User: Here is a nanobody against DinB, a damage-inducible protein from Bacillaceae, with each chain numbered sequentially.

Target: MKKSTHYKDYFLAHRLVTNELVEKIGNNHYNYKPTDTSMSAKELVVHMLTSFYQFVSAAAKRTPTPLHDENADINLTELAKLYTEESVKIIESLAEEDLDEIIDLTAVLGLKLPAEKIINLAIDHEINHKGNLFVYVRGMGHTDLPMFIRK

Starting nanobody: QVQLVESGGGLVQAGDSLTLSCAASGRTISDYIVGWFRQHPGKEREFVASINSSFGSTYYADSVKGRFTISRDDVKNMVYLQMNSLKPEDTAVYYCAASSLMTDLTNEENVKYWGQGTQVTVSS

The two are predicted to dock like this:
């Protein structure tokens, strides 16, 4: 199996859970915050979706093109679908040799990393914030929640 | 939408220090890489410094390394540029700039949001 297929499957194993949690966020809870200094639910979801897309774009040596207008009315479920599809396309575009290339992120992260490590960092970031998102949706009153990873 | 408002510009003498401030509103700066550009009279804007809000990493143009320090205050949603040992060559309009977190801000074309600019004038 290609490495790009492995990373796509690994990403989706977590993102599909993220997207299920996003579906539980009714429009009336987009502004929900567990604490006064937390991101709102909408801000957290948008951050997760856009940051993952930016990570995989960097790994693919692409400048991320905005996929949505921040000022438009946003349906988070539709946004999650869009960013998931576009991020998968980028991951699938990576050949084996692309994953070994050193990407210079000195001006961005203070590091130079193989593209493969950037993909791993993106997935780590998704997992970390998905853990936060579980707390948000539980705080909204949802108790019937999925397992943390999709088989 | 992020709005960026600069302050702290003014007229100073060579060798002086000055601190520029950039107040962000609309979203927290933790979602962005934030930085400063400057524009000399009749020239294109040039990159000065950036800070990645999530990773804390900073990056500086060679012409300001060792003299300028970029920092942030997440509680106040502020970014600062401390400018020491100012030279007449530092005279410019200074712009606060922001873009997506994984963006190389050294390329002006990648900037998503601009402030209005604040004038810094360094006399000899």
């Amino acid at each position: 199996m290609k490495k790009s297929t492995h990373y796509k499957d690994y990403f989706l194993a977590h993102r599909l859970v993220t997207n299920e949690l996003v579906e539980k966020i009714g429009n009336n809870h987009y502004n929900y915050k567990p604490t006064d200094t937390s991101m709102s639910a909408k801000e957290l979801v948008v951050h997760m979706l856009t940051s993952f897309y930016q990570f995989v774009s960097a790994a693919a040596k692409r400048t991320p093109t905005p996929l949505h207008d921040e000022n438009a009315d946003i349906n988070l479920t539709e946004l999650a679908k869009l960013y998931t599809e576009e991020s998968v396309k980028i991951i699938e575009s990576l050949a084996e040799e692309d994953l070994d290339e050193i990407i210079d992120l000195t001006a961005v992260l203070g590091l130079k990393l193989p593209a493969e490590k950037i993909i791993n960092l993106a997935i780590d970031h998704e997992i970390n914030h998905k853990g936060n998102l579980f707390v948000y949706v539980r705080g909204m009153g949802h108790t019937d929640l999925p397992m943390f990873i999709r088989k | 939408q992020v709005q960026l408002v600069e302050s702290g510009g003014g007229l100073v003498q060579a060798g002086d220090s000055l601190t520029l401030s950039c107040a962000a509103s609309g979203r927290t700066i933790s979602d962005y890489i934030v930085g400063w550009f400057r524009q000399h009279p009749g020239k294109e804007r040039e990159f000065v410094a950036s800070i990645n809000s999530s990773f804390g990493s900073t990056y500086y143009a060679d012409s300001v390394k060792g003299r300028f320090t970029i920092s942030r205050d997440d509680v106040k949603n502020m970014v600062y540029l401390q400018m020491n040992s100012l030279k007449p060559e530092d005279t410019a309009v200074y712009y606060c700039a922001a873009s997506s977190l994984m963006t190389d801000l050294t390329n002006e074309e990648n900037v998503k949001y601009w402030g209005q600019g604040t004038q810094v004038t360094v006399s000899s």

How does it sit?

Model: Its CDR2 and CDR3 loops cover a largely hydrophobic target patch that includes Phe55, Val108 and Leu109, while binder Arg27, Lys112 and Tyr113 gather around target Glu70. The structures and binding effects here, however believable, are all computed rather than measured.

User: What happens with I33W and Y113E together?

Model: Binder Ile33 in CDR1 grazes target Ala107 and Val108, and Tyr113 in CDR3 hydrogen-bonds to target Glu70. The pair is computed to be strongly unfavorable, so the starting design remains the current lead. No reliable pose emerges. Tryptophan's bulk or repulsion between glutamates could be responsible.

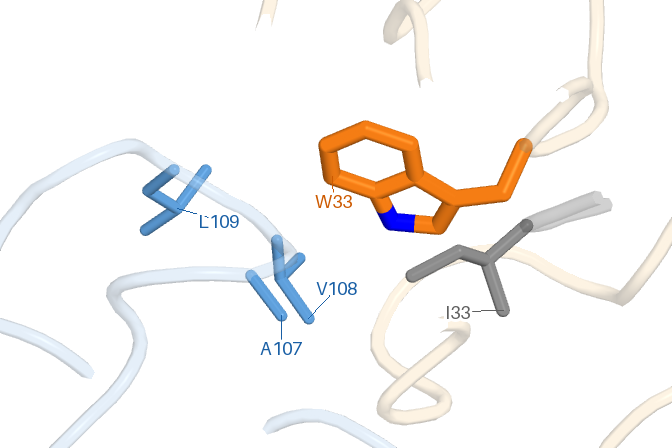
I33W near Ala107, Val108 and Leu109, with the old side chain gray, the new one orange and target residues blue. Here and below, any dashes link polar atoms that lie close in one sampled model; some don't hold up in repeat predictions, and the text doesn't count them.

User: And L101F?

Model: Leu101 in CDR3 hydrogen-bonds through its backbone to target Gln54. The swap is expected to help, and this design becomes the current lead. Phe101 packs against target His47, Ser51, Phe55 and His125, so a broad ring probably suits these aromatic neighbors better.

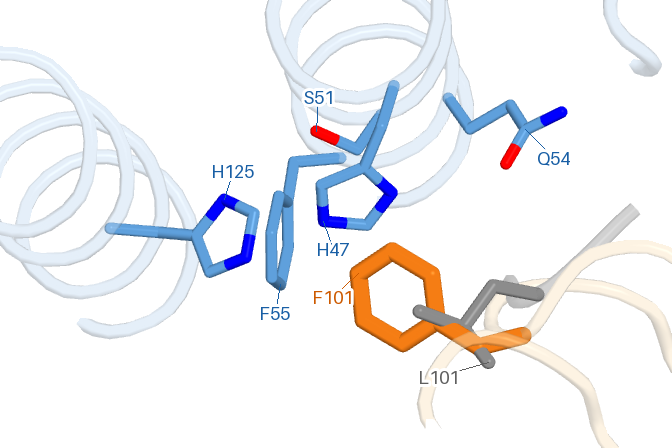
L101F with target His47, Ser51, Gln54, Phe55 and His125.

User: How about R27H with M102Y?

Model: Arg27 in CDR1 now forms a salt bridge with target Glu43, and Met102 in CDR3 rests on target Gln54, Phe55, Val108 and Leu109. Together the swaps are expected to hurt badly and are dropped. The pose becomes uncertain, perhaps through the lost charge, perhaps because tyrosine crowds the patch.

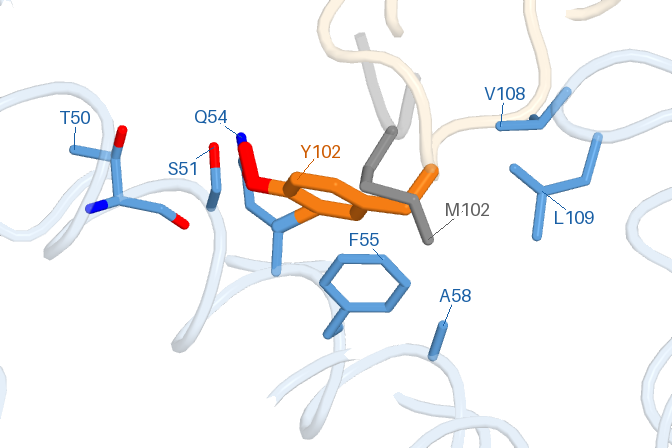
M102Y with target Gln54, Phe55, Val108 and Leu109.

User: What does F101T do?

Model: It replaces the ring lying against target His47, Ser51, Phe55 and His125. This is computed to be highly unfavorable, so Phe101 stays. Threonine only brushes target His47 and Val108, and is likely too small to fill the space.

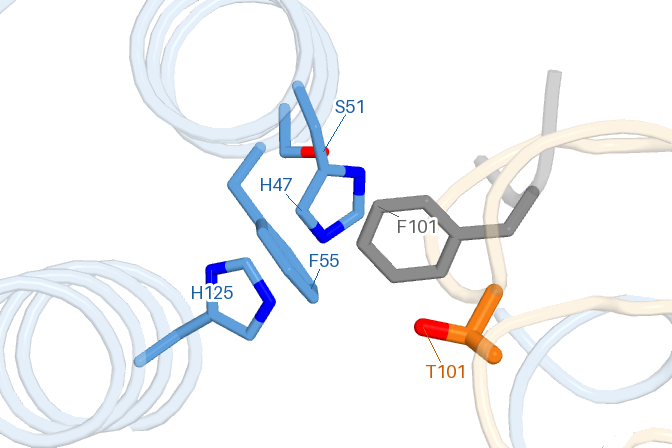
F101T with target His47, Ser51, Phe55 and His125.

User: And S54E?

Model: Binder Ser54 in CDR2 has no lasting contact with the target. The swap is expected to help greatly and joins the current lead. Glu54 hydrogen-bonds to target His47, His125 and His129, packing against the first two. Its longer side chain apparently brings a carboxylate within reach of histidines that can donate hydrogen bonds.

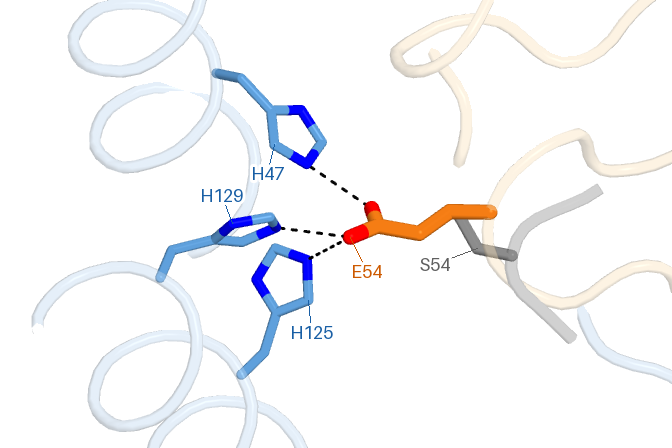
S54E with target His47, His125 and His129.

User: What about N52R, nearby in CDR2?

Model: Asn52 hydrogen-bonds to the backbone of target Val108. Arginine is computed to be very unfavorable and is not kept. It preserves that bond and packs on Val108, but binder Ser57 and Tyr59 lose their packing on target Leu109 and Thr106, respectively. The larger residue may push its neighbors away.

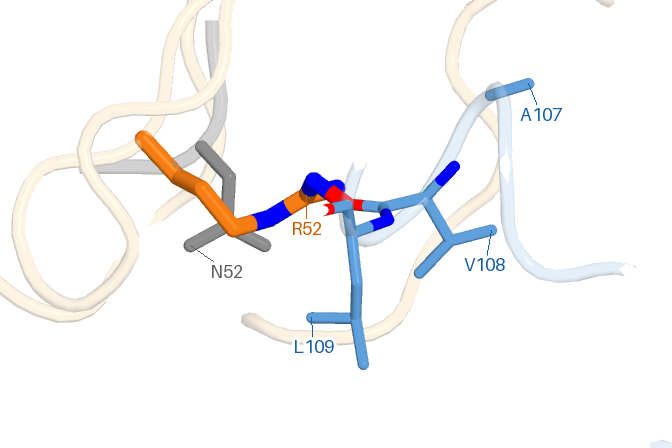
N52R with target Ala107, Val108 and Leu109.

User: How do T28D and Y59M fare?

Model: Thr28 in CDR1 hydrogen-bonds to target Glu43, and Tyr59 in CDR2 lies on target Thr106 and Ala107. The combination is expected to hurt considerably, leaving the current lead unchanged. Met59 keeps both partners, while Asp28 moves to target Thr37 and contacts shift across the interface. Repulsion from Glu43 is plausible, but neither swap is isolated.

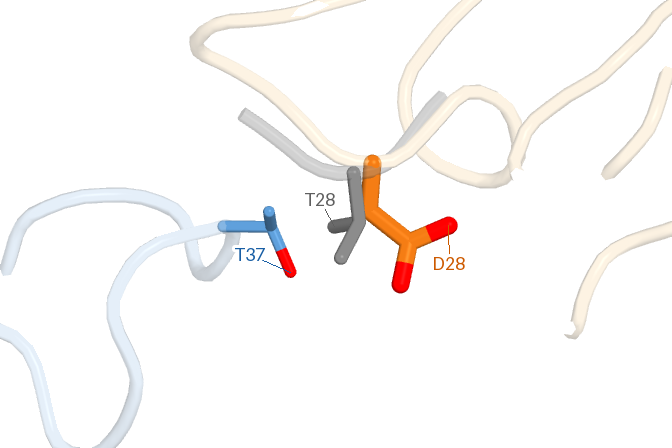
T28D with target Thr37, the old binder laid onto the new pose.

User: And S57K?

Model: Ser57 in CDR2 hydrogen-bonds to the backbone of target Val108 and touches target Leu109. The swap is computed to be unfavorable, so serine stays. Lysine keeps the packing but loses the bond, probably being too long to reach a backbone so close.

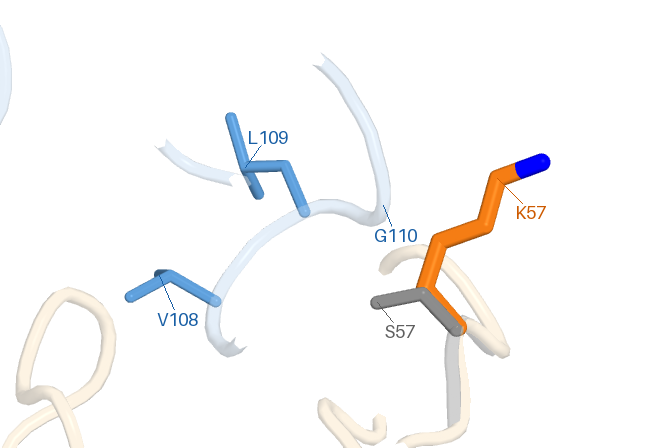
S57K with target Val108, Leu109 and Gly110.

User: What about F55E on the binder?

Model: This CDR2 ring nestles against the target's own Phe55, Leu109 and Leu121. Replacing it is expected to hurt severely, and it is retained. Glutamate barely reaches target Leu109, as a charged group likely has little to gain in so oily a patch.

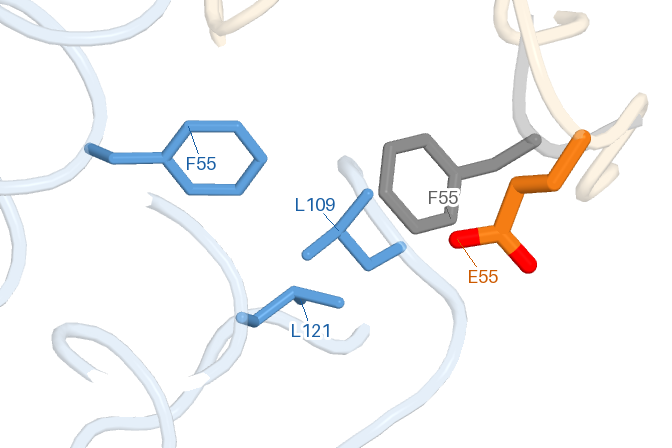
F55E with target Phe55, Leu109 and Leu121.

User: And M102N?

Model: Met102 spans target Gln54, Phe55, Val108 and Leu109. Asparagine is computed to be strongly unfavorable and is set aside. It hydrogen-bonds to target Ser51 and still packs on Phe55, but loses the other three partners, and binder Phe101 loses packing too. One polar bond seemingly cannot replace that nonpolar coverage.

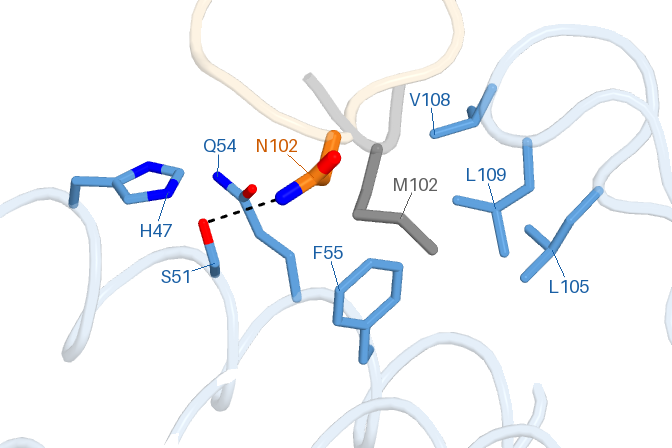
M102N with target Ser51, Gln54, Phe55, Val108 and Leu109.

User: What do S57D and F101E do together?

Model: Ser57 bonds to the backbone of target Val108, and Phe101 covers target His47, Ser51 and Phe55. This design is expected to hurt binding a great deal and goes no further. Asp57 loses the bond, Glu101 merely skims His47, and binder Lys112 loses its salt bridge to target Glu70. Removing the ring could be enough, judging by F101T, though both swaps may contribute.

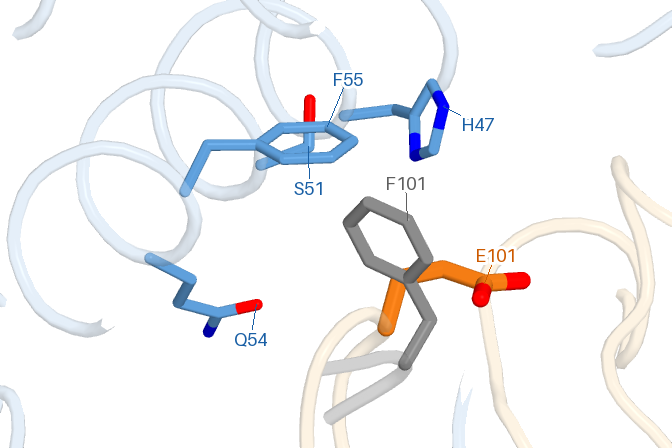
F101E with target His47, Ser51, Gln54 and Phe55.

User: How about D31T with M102L?

Model: Asp31 in CDR1 leans on target His47, and Met102 on target Gln54, Phe55, Val108 and Leu109. The pair is computed to be favorable, and both enter the current lead. Leu102 keeps all four partners, Thr31 adds target Met39, and binder Ile33 now packs on target Val108. Snugger nonpolar packing may explain it, with neither swap credited alone.

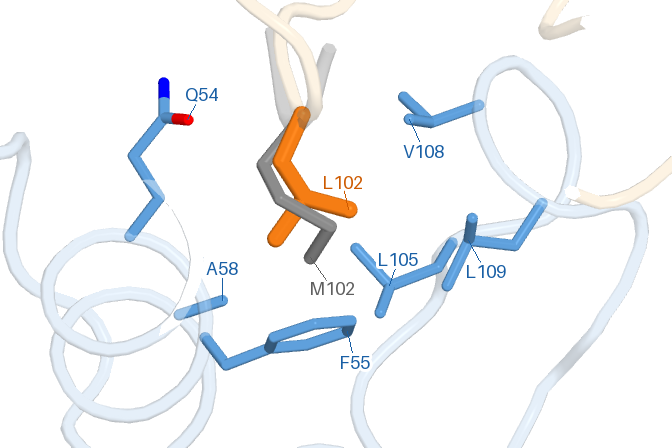
M102L with target Gln54, Phe55, Val108 and Leu109.

User: And L102G?

Model: This removes the side chain covering those same four target residues. It is expected to hurt, so leucine stays. Glycine scarcely touches target Gln54 and Val108, presumably leaving a gap that a new hydrogen bond from binder Tyr32 to target Glu70 does not offset.

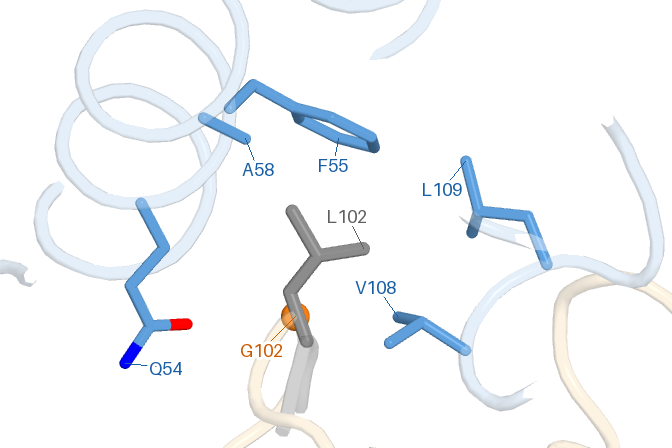
L102G with target Gln54, Phe55, Val108 and Leu109.

User: What does S100D do?

Model: Ser100 in CDR3 hydrogen-bonds to target Gln54. The swap is computed to be roughly neutral, and the current lead stands. Asp100 sits near the like charge of target Glu70, while the backbone of binder Leu102 picks up a bond to Gln54, possibly compensating.

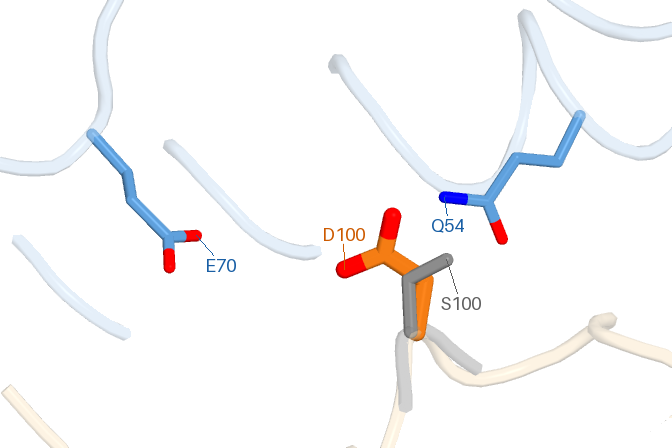
S100D with target Gln54 and Glu70.

User: And T28E with Y59P?

Model: Thr28 bonds to target Glu43 through both side chain and backbone, and Tyr59 rests on target Thr106 and Ala107. These swaps are computed to be very unfavorable and are discarded. Glu28 only grazes target Lys33, Thr37 and Glu43, and Pro59 keeps just Ala107. Charge repulsion or proline distorting the strand could each matter.

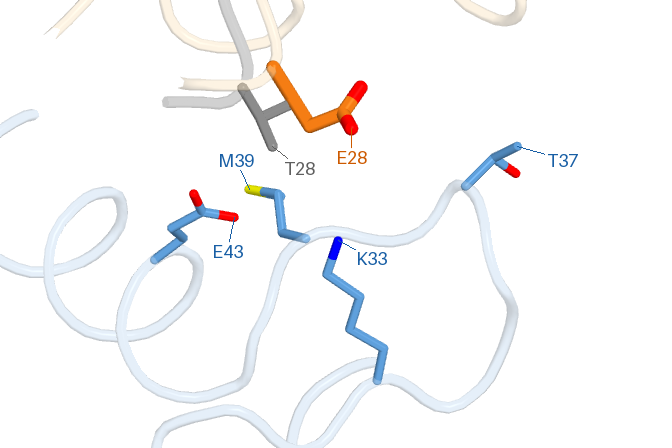
T28E with target Lys33, Thr37, Met39 and Glu43.

User: What if Y32L accompanies S100D?

Model: Tyr32 in CDR1 lightly touches target Glu70, and Ser100 bonds to target Gln54. The pair is expected to help and gives a new current lead. Leu32 makes no steady contact, Asp100 again lies near Glu70, and several contacts disappear, so the interface does not explain the gain. Since S100D alone changes little, Leu32 or the combination probably matters.

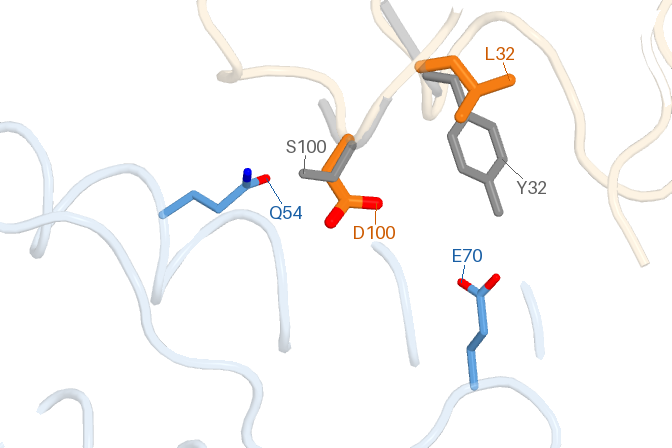
Y32L and S100D with target Gln54 and Glu70.

User: And T103A?

Model: Thr103 in CDR3 just brushes target Gln54 and Val108. The swap is expected to make little difference and is not adopted. Alanine still brushes Val108, suggesting that this side chain contributes little.

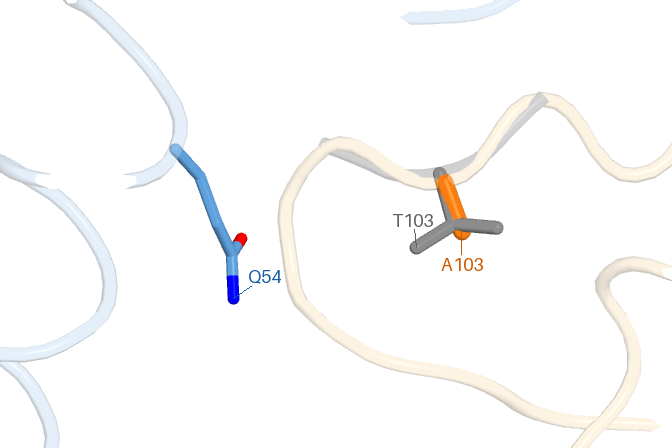
T103A with target Gln54.

User: How about S50G with Y59R?

Model: In CDR2, Ser50 skims target Ala107, and Tyr59 packs on target Thr106 and Ala107. The pair is computed to be unfavorable, so both originals stay. Gly50 has no steady contact, and Arg59 hardly touches tyrosine's partners. Losing the flat ring may be the cost, though glycine could also loosen the structure.

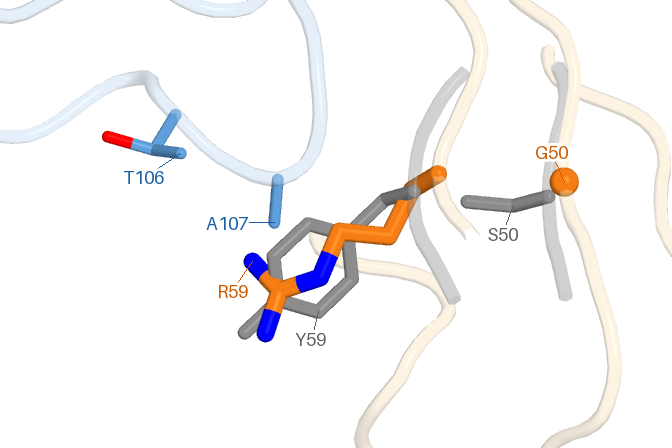
S50G and Y59R with target Thr106 and Ala107.

User: Which design is best overall, and what does this target want?

Model: The current lead, carrying D31T, Y32L, S54E, S100D, L101F and M102L, has a confidently modelled interface and is predicted to bind far better than the start.

Final nanobody: QVQLVESGGGLVQAGDSLTLSCAASGRTISTLIVGWFRQHPGKEREFVASINSEFGSTYYADSVKGRFTISRDDVKNMVYLQMNSLKPEDTAVYYCAASDFLTDLTNEENVKYWGQGTQVTVSS

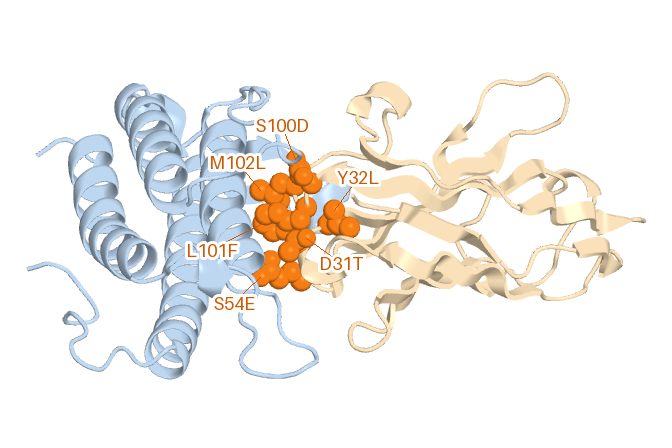
The final complex, with the target pale blue, the binder pale orange and side chains that differ from the start as orange spheres.

The predictions favor a hydrophobic core with a polar anchor beside it. On the binder, that means Phe55 against target Phe55, Leu109 and Leu121, an aromatic ring at 101 over target His47, Ser51 and Phe55, and leucine or methionine at 102 reaching target Val108 and Leu109. The anchor is binder Glu54, bonding to target His47, His125 and His129.

Around these, the predictions favor keeping the compact binder residues Asn52 and Ser57. Less certainly, since they change only in paired swaps, they support binder Thr28 by target Glu43, Tyr59 on target Thr106 and Ala107, and Arg27 and Tyr113 by target Glu70. They argue against small or polar replacements at binder positions 55, 101 and 102, long basic side chains at 52 and 57, and probably acids at 28.